The target is DNA-directed RNA polymerase subunit beta from Nocardia, possibly just one domain of it.

Target sequence: MDQLALAETPAARCAYYRHTCDLPAGFLPEIGRIIVRAGFVGAITMPAALGQQVHDDLIYHRNPLGPVISHVRSKRWTFLIRPDLPDDVRLFAELFRLNVSIVPVGGEIALPSPADSQAGYREWIVAPENGFRPSGAAIVDTVRSCRNMGPR

Starting binder: MKKSELIEEVKYNGKELALRKYDKSYKIWKFDDEGYSNMFALPSATLEEVKEIFKDAVELLKKGELEW

This is the structural model for those sequences.
Amino acid sequence: MDQLALAETPAARCAYYRHTCDLPAGFLPEIGRIIVRAGFVGAITMPAALGQQVHDDLIYHRNPLGPVISHVRSKRWTFLIRPDLPDDVRLFAELFRLNVSIVPVGGEIALPSPADSQAGYREWIVAPENGFRPSGAAIVDTVRSCRNMGPR
Amino acid sequence: MKKSELIEEVKYNGKELALRKYDKSYKIWKFDDEGYSNMFALPSATLEEVKEIFKDAVELLKKGELEW
């Protein structure tokens, strides 16, 4: 039984995220969103097409999968990570060219919410079932690998 | 009330790059003619470093090599 499916209200979903997934989520009823502030949780956001490639590469190489959110309207995927990436201008420049962004400390990470169903279009590509999150460095390495799979 | 200062902007082929200074950071914005925008928060960096990143981004935009 998928515990996420049992969390049908925003409050229950937040409790699931906090207690089972180690995601310090809060519900903002004024806008109907469940958010986590980046800090103990990191995030990398990228175009959905690149996200699919990264996801497939992780599977192909049998790497453990962390949570992945699809932002359907904007066609972007967010990978939840351990926040181990350096504050590095060169890394920023590399990722910026690929339309990939690291969520800054204090930045909002919107999580899928039962309150989203009528207007939101955030959904889990990989739903969290525990507190595991991959290294941000590992996700960046995978992004680099996917870029190098193109023309040489 | 988010106050920012426009440092530089470039429009090219229906795309716009803007470098803005915020109280504690610099950000680069990508805008398109379909109304979408993406914001990229720079790490701790000097104005000189961010201007160089922005200049390189403009060159890539004009070559059609900057992902959007």

All structures here are predicted, and every outcome rests on a score computed from their interfaces, with nothing measured.

## Round 1

The swap L42→Y leaves the score about level. In this binder loop, tyrosine lies against the target's F92 just as leucine does. Small contact changes elsewhere bring no net benefit, so the starting design remains the parent.

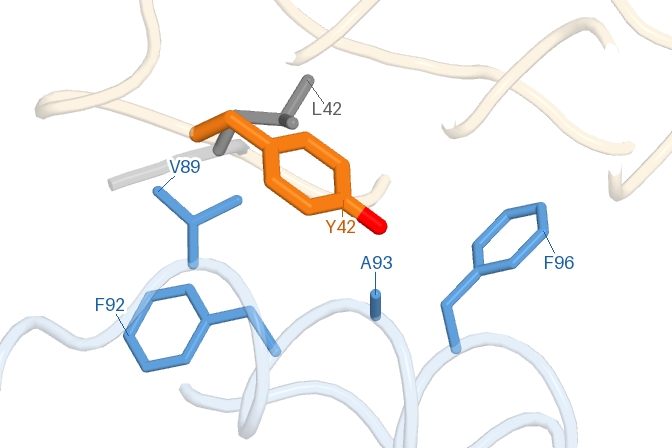
L42→Y beside target V89, F92, A93 and F96, with the old side chain gray, the new one orange and target residues blue. Here and below, any dashes link polar atoms that lie close in one sampled model; the description keeps to bonds found in a majority of the models.

## Round 2

I28→T/K30→L/N38→D is far inferior by the score, and the binder has no reliable placement. In the parent's third strand, I28 and K30 rest on target F96, and K30 hydrogen-bonds to target N99. Threonine offers less hydrophobic surface, leucine cannot make that bond, and aspartate adds a charge at the edge of the contact. Their effects cannot be separated.

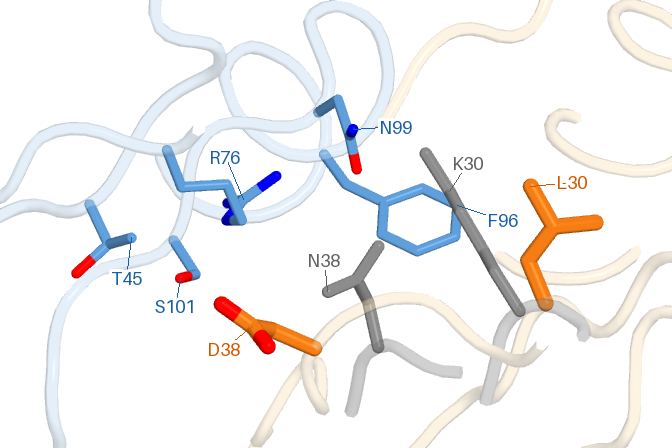
N38→D and K30→L overlaid on the parent's pose, near target R76, F96, N99 and S101.

## Round 3

With I53→V, the design is superior by a wide margin and becomes the parent. Isoleucine, on the binder's helix, touches target F92 and A93; valine, one carbon smaller, touches only A93. The pose shifts, and binder N38 gains hydrogen bonds to target N99 and S101. I infer that trimming the side chain lets the binder settle into a better polar fit.

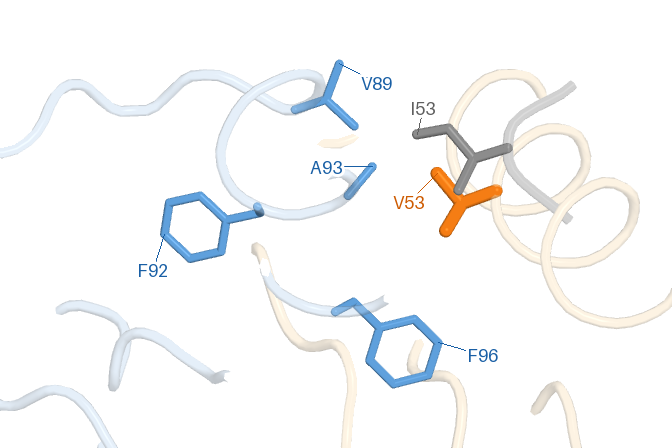
I53→V with target V89, F92, A93 and F96.

## Round 4

K30→M/F40→Q/L60→F scores as greatly inferior, with no trustworthy pose. The parent's K30 hydrogen-bonds to target N99 and the F96 backbone, its F40 covers target F92, A93 and F96, and its L60 leans on target R97. The swaps remove an amine, replace a central ring with an amide and add bulk to the helix, and any could be costly.

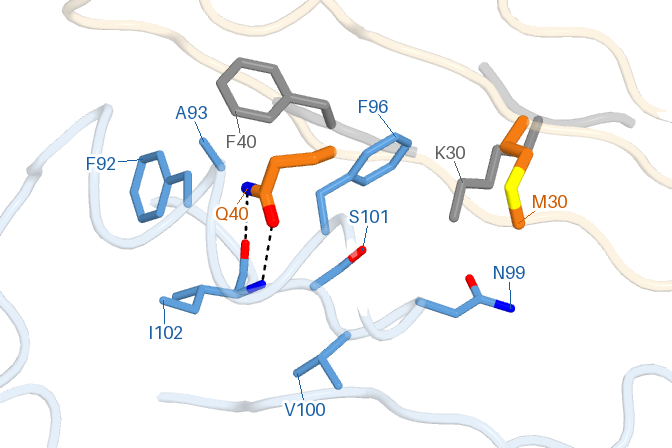
F40→Q and K30→M among target F92, A93, F96, N99 and S101.

## Round 5

K30→M alone is also far inferior, and the pose is again uncertain. Methionine could supply greasy contact with target F96, but it cannot donate lysine's hydrogen bonds. This swap would suffice to explain round 4, which therefore says little about its companions.

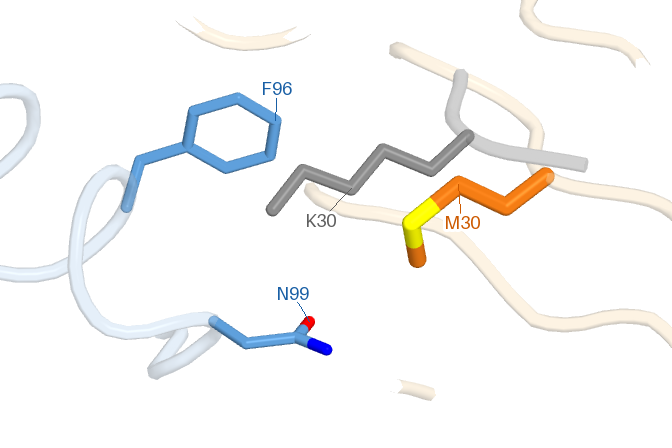
K30→M beside target F96 and N99.

## Round 6

For A57→D, the result is markedly inferior by the score, with no dependable pose. This alanine on the binder's helix only grazes target F96. Aspartate probably forces a charge into a tight, nonpolar space where it cannot stay hydrated.

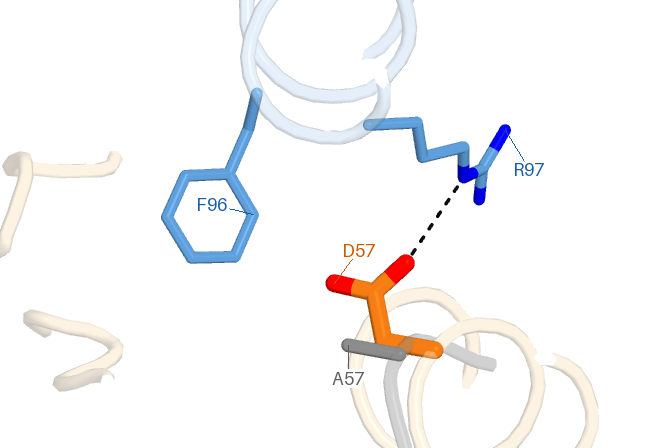
A57→D near target F96 and R97.

## Round 7

E49→Q makes no appreciable difference to the score, and the parent stays. Both side chains reach from the binder's helix to target V89, suggesting that the contact relies on their shared carbon stem more than on charge.

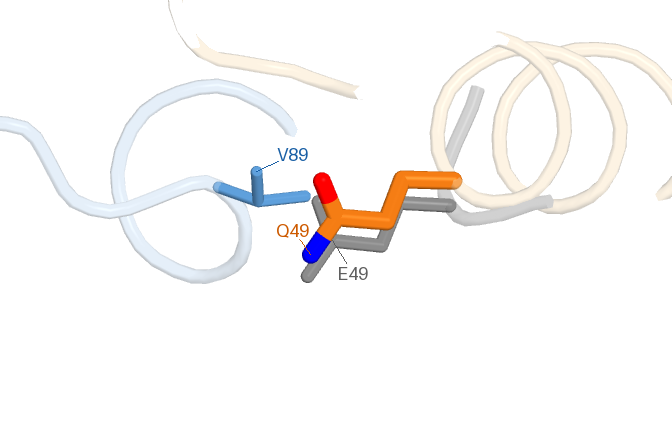
E49→Q beside target V89.

## Round 8

S37→E/A41→L/E49→D comes out much inferior. Binder L41 meets target P104 and D49 still reaches target V89, while E37 finds no steady partner. Elsewhere, binder N38 loses a hydrogen bond and packing with target N99, and K30 loses its bond to the target's F96 backbone. Those losses may outweigh the added packing, though no single swap can be blamed.

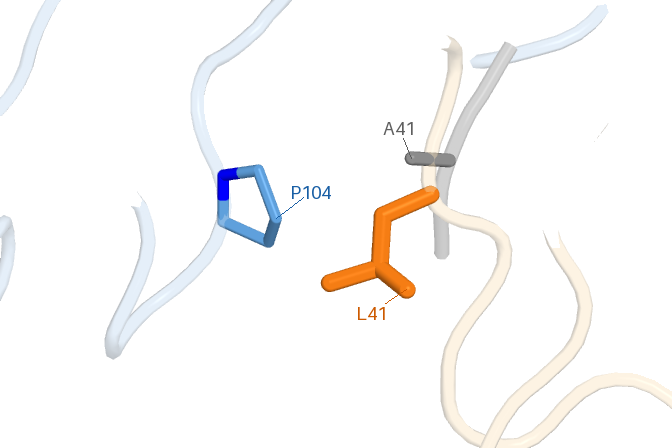
A41→L beside target P104.

## Round 9

By the score, K30→H/N38→Y/E67→R is far inferior, and its placement is unresolved. The parent's N38 hydrogen-bonds to target R76, N99 and S101, a network that bulky tyrosine is unlikely to reproduce. Histidine lacks lysine's reach, and arginine reverses the charge that pairs binder E67 with target R147. Each is only a possible cause.

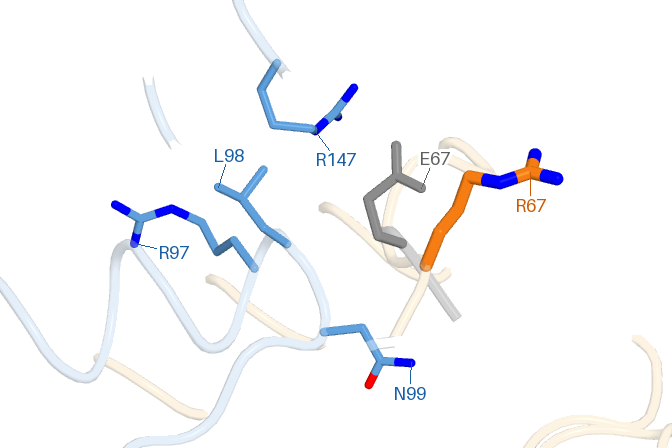
E67→R overlaid on the parent's pose, with target R97, L98, N99 and R147.

## Round 10

M39→N/L60→Q/W68→N proves strongly inferior. Binder position 39 loses its backbone hydrogen bond to target S101, whereas Q60 still touches target R97 and N68 keeps a backbone bond to target N99. Binder L66 and E67 stop packing against R97, although D56 gains a salt bridge to it. Making these hydrophobic residues polar may loosen the binder's own packing too.

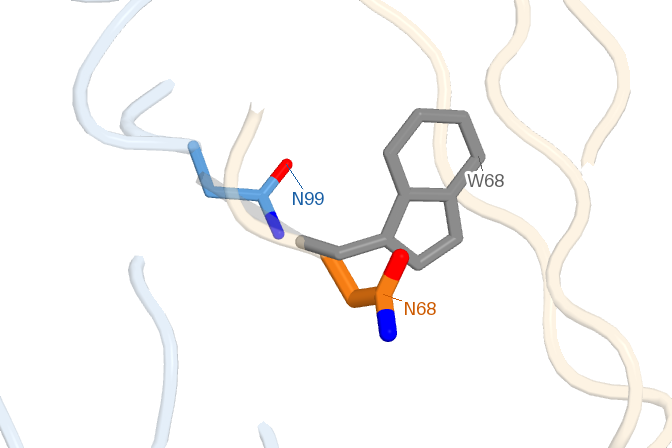
W68→N beside target N99.

## Round 11

The score puts N38→Q/F40→V/V53→F far below the parent, with no credible pose. Glutamine lengthens a well-connected amide on the binder's fourth strand, valine removes the ring covering target F92 and F96, and phenylalanine adds bulk facing target A93. Crowding at 53 would fit round 3, but is not isolated here.

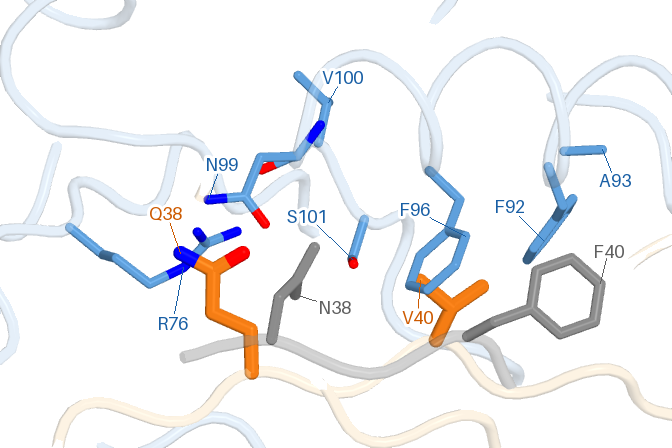
N38→Q and F40→V overlaid on the parent's pose, near target R76, F92, F96, N99 and S101.

## Round 12

K30→I is inferior by a large margin and leaves the pose undetermined. Like methionine, isoleucine cannot hydrogen-bond through its side chain to target N99 or the F96 backbone. Hydrophobic surface alone appears insufficient here.

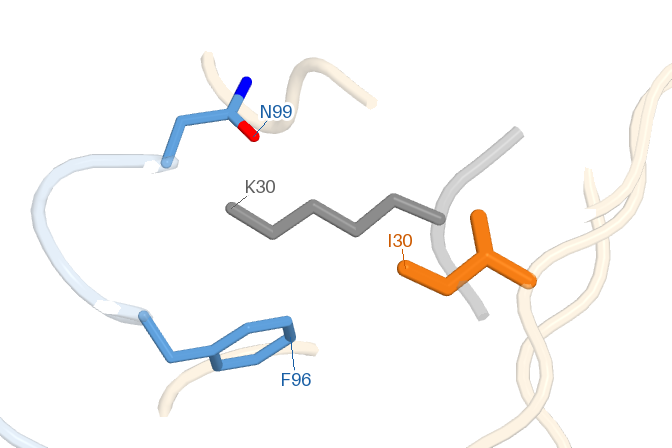
K30→I beside target F96 and N99.

## Round 13

A41→E/A45→K/V53→M yields a far inferior score and no convincing placement. The binder's two loop alanines only brush the target, A41 near F92, I102 and P104, and A45 near V89. The swaps bring charges to these nonpolar surfaces and again enlarge the residue facing target A93; either change could disrupt the fit.

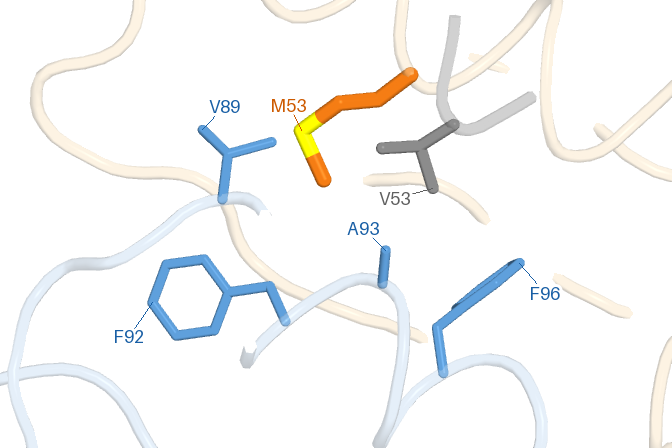
V53→M with target V89, F92, A93 and F96.

## Round 14

With M39→V/A41→V/S44→N, the design is substantially inferior. Binder V41 contacts target P104, and N44 retains a hydrogen bond to target D87. However, the pose shifts, and binder positions 38 and 39 both lose hydrogen bonds to target S101. Poorer alignment of the fourth strand is a plausible cause.

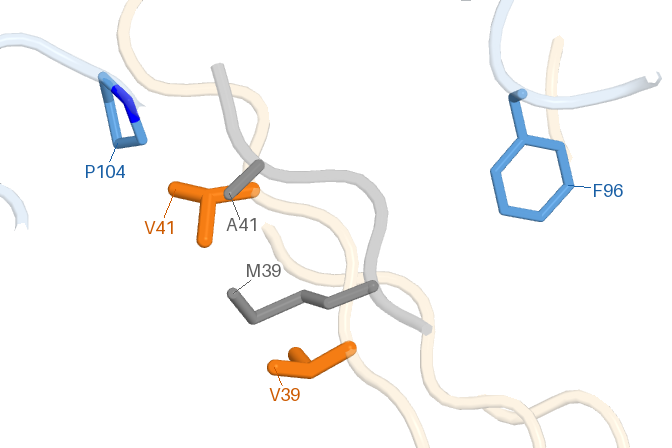
A41→V and M39→V with target F96 and P104.

## Round 15

M39→F/D56→E/E67→K is far superior by the score, and all three swaps pass into the new parent. Binder F39 keeps the backbone bond to target S101 and adds packing against S101 and V103. The longer E56 forms a salt bridge with target R97, where aspartate had no steady contact. Binder K67 gives up the salt bridge to target R147, yet retains its backbone bond to R97 and its packing on R97, L98 and R147.

Binder K30 also loses its bond to the target's F96 backbone, and W68 its bond to target N99. The new ring and ion pair may more than compensate, but the credit belongs to the set.

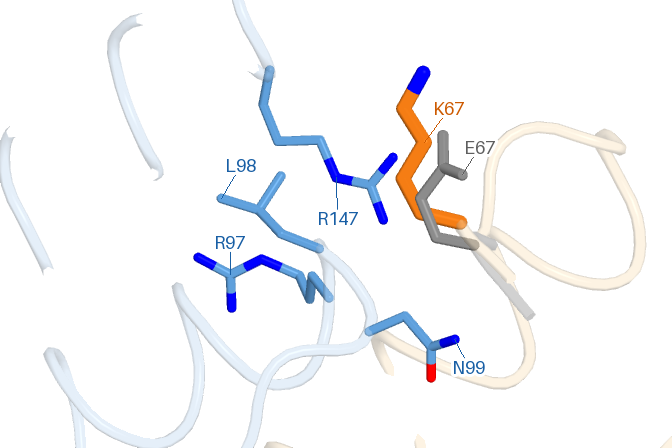
E67→K with target R97, L98, N99 and R147.

## Round 16

On its own, F40→Q is sharply inferior. Glutamine still touches target F92 and F96 and adds a hydrogen bond to the target's I102 backbone, but loses A93. Binder N38 also loses its hydrogen bonds to target N99, and S37 its backbone bond to target R76. The phenyl ring seems both to fill the hydrophobic patch and to position its strand.

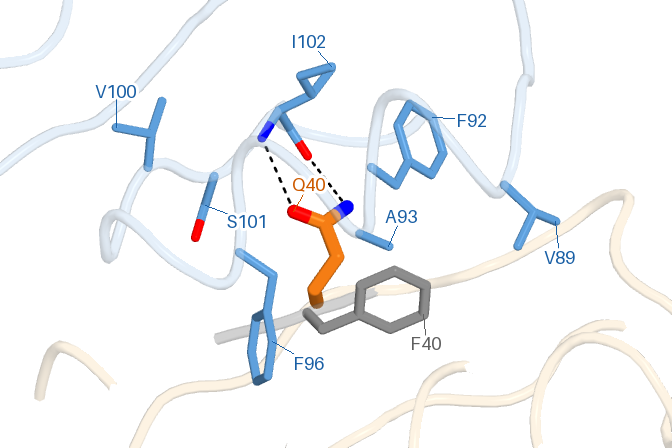
F40→Q among target F92, A93, F96 and I102.

## Round 17

K30→M on the current parent is far inferior by the score, without a reliable pose. Lysine here rests on target F96 and hydrogen-bonds only to target N99, which points to that bond as the likely missing piece.

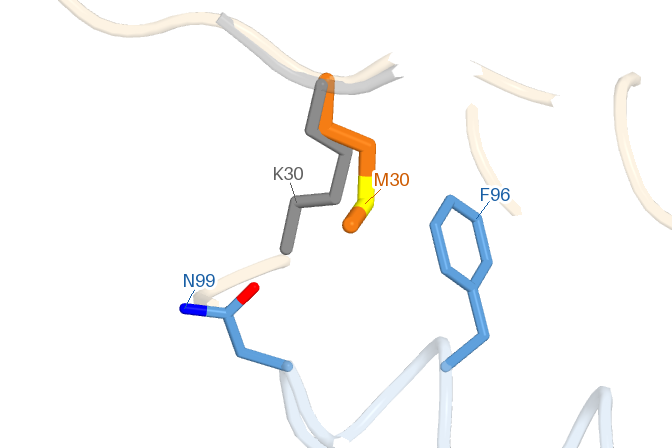
K30→M overlaid on the parent's pose, beside target F96 and N99.

## The resulting design

The best design comes from round 15 and carries M39→F/I53→V/D56→E/E67→K. It is far superior to the start by the score, and its interface is predicted with confidence.

Final binder: MKKSELIEEVKYNGKELALRKYDKSYKIWKFDDEGYSNFFALPSATLEEVKEVFKEAVELLKKGELKW

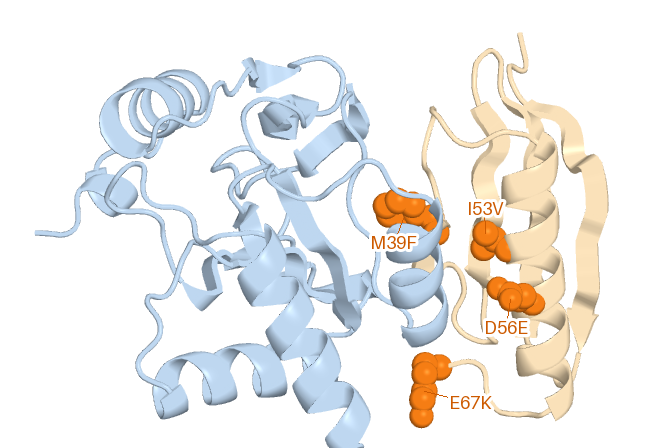
The final complex, with the target pale blue, the binder pale orange and side chains that differ from the start as orange spheres.

## What the target wants

The predictions favor a close hydrophobic fit over the target's helical V89, F92, A93 and F96. The binder supplies it with phenylalanine at 40, supported by I28 and L42, and small side chains at 53 and 57, valine and alanine. Tyrosine at 42 and glutamine at 49 are tolerated.

Beside that patch, the models favor precise hydrogen bonding: binder K30 to target N99, binder N38 to target R76, N99 and S101, and the binder's backbone at 39 to S101. Around the rim, binder F39 against target V103, E56 paired with target R97, and K67 along target L98 are favored as a group.

The clearest things to avoid, by these predictions, are hydrophobic replacements for binder K30, glutamine at 40 and aspartate at 57. Extra bulk at 53 is also disfavored, though only isoleucine against valine is compared in isolation.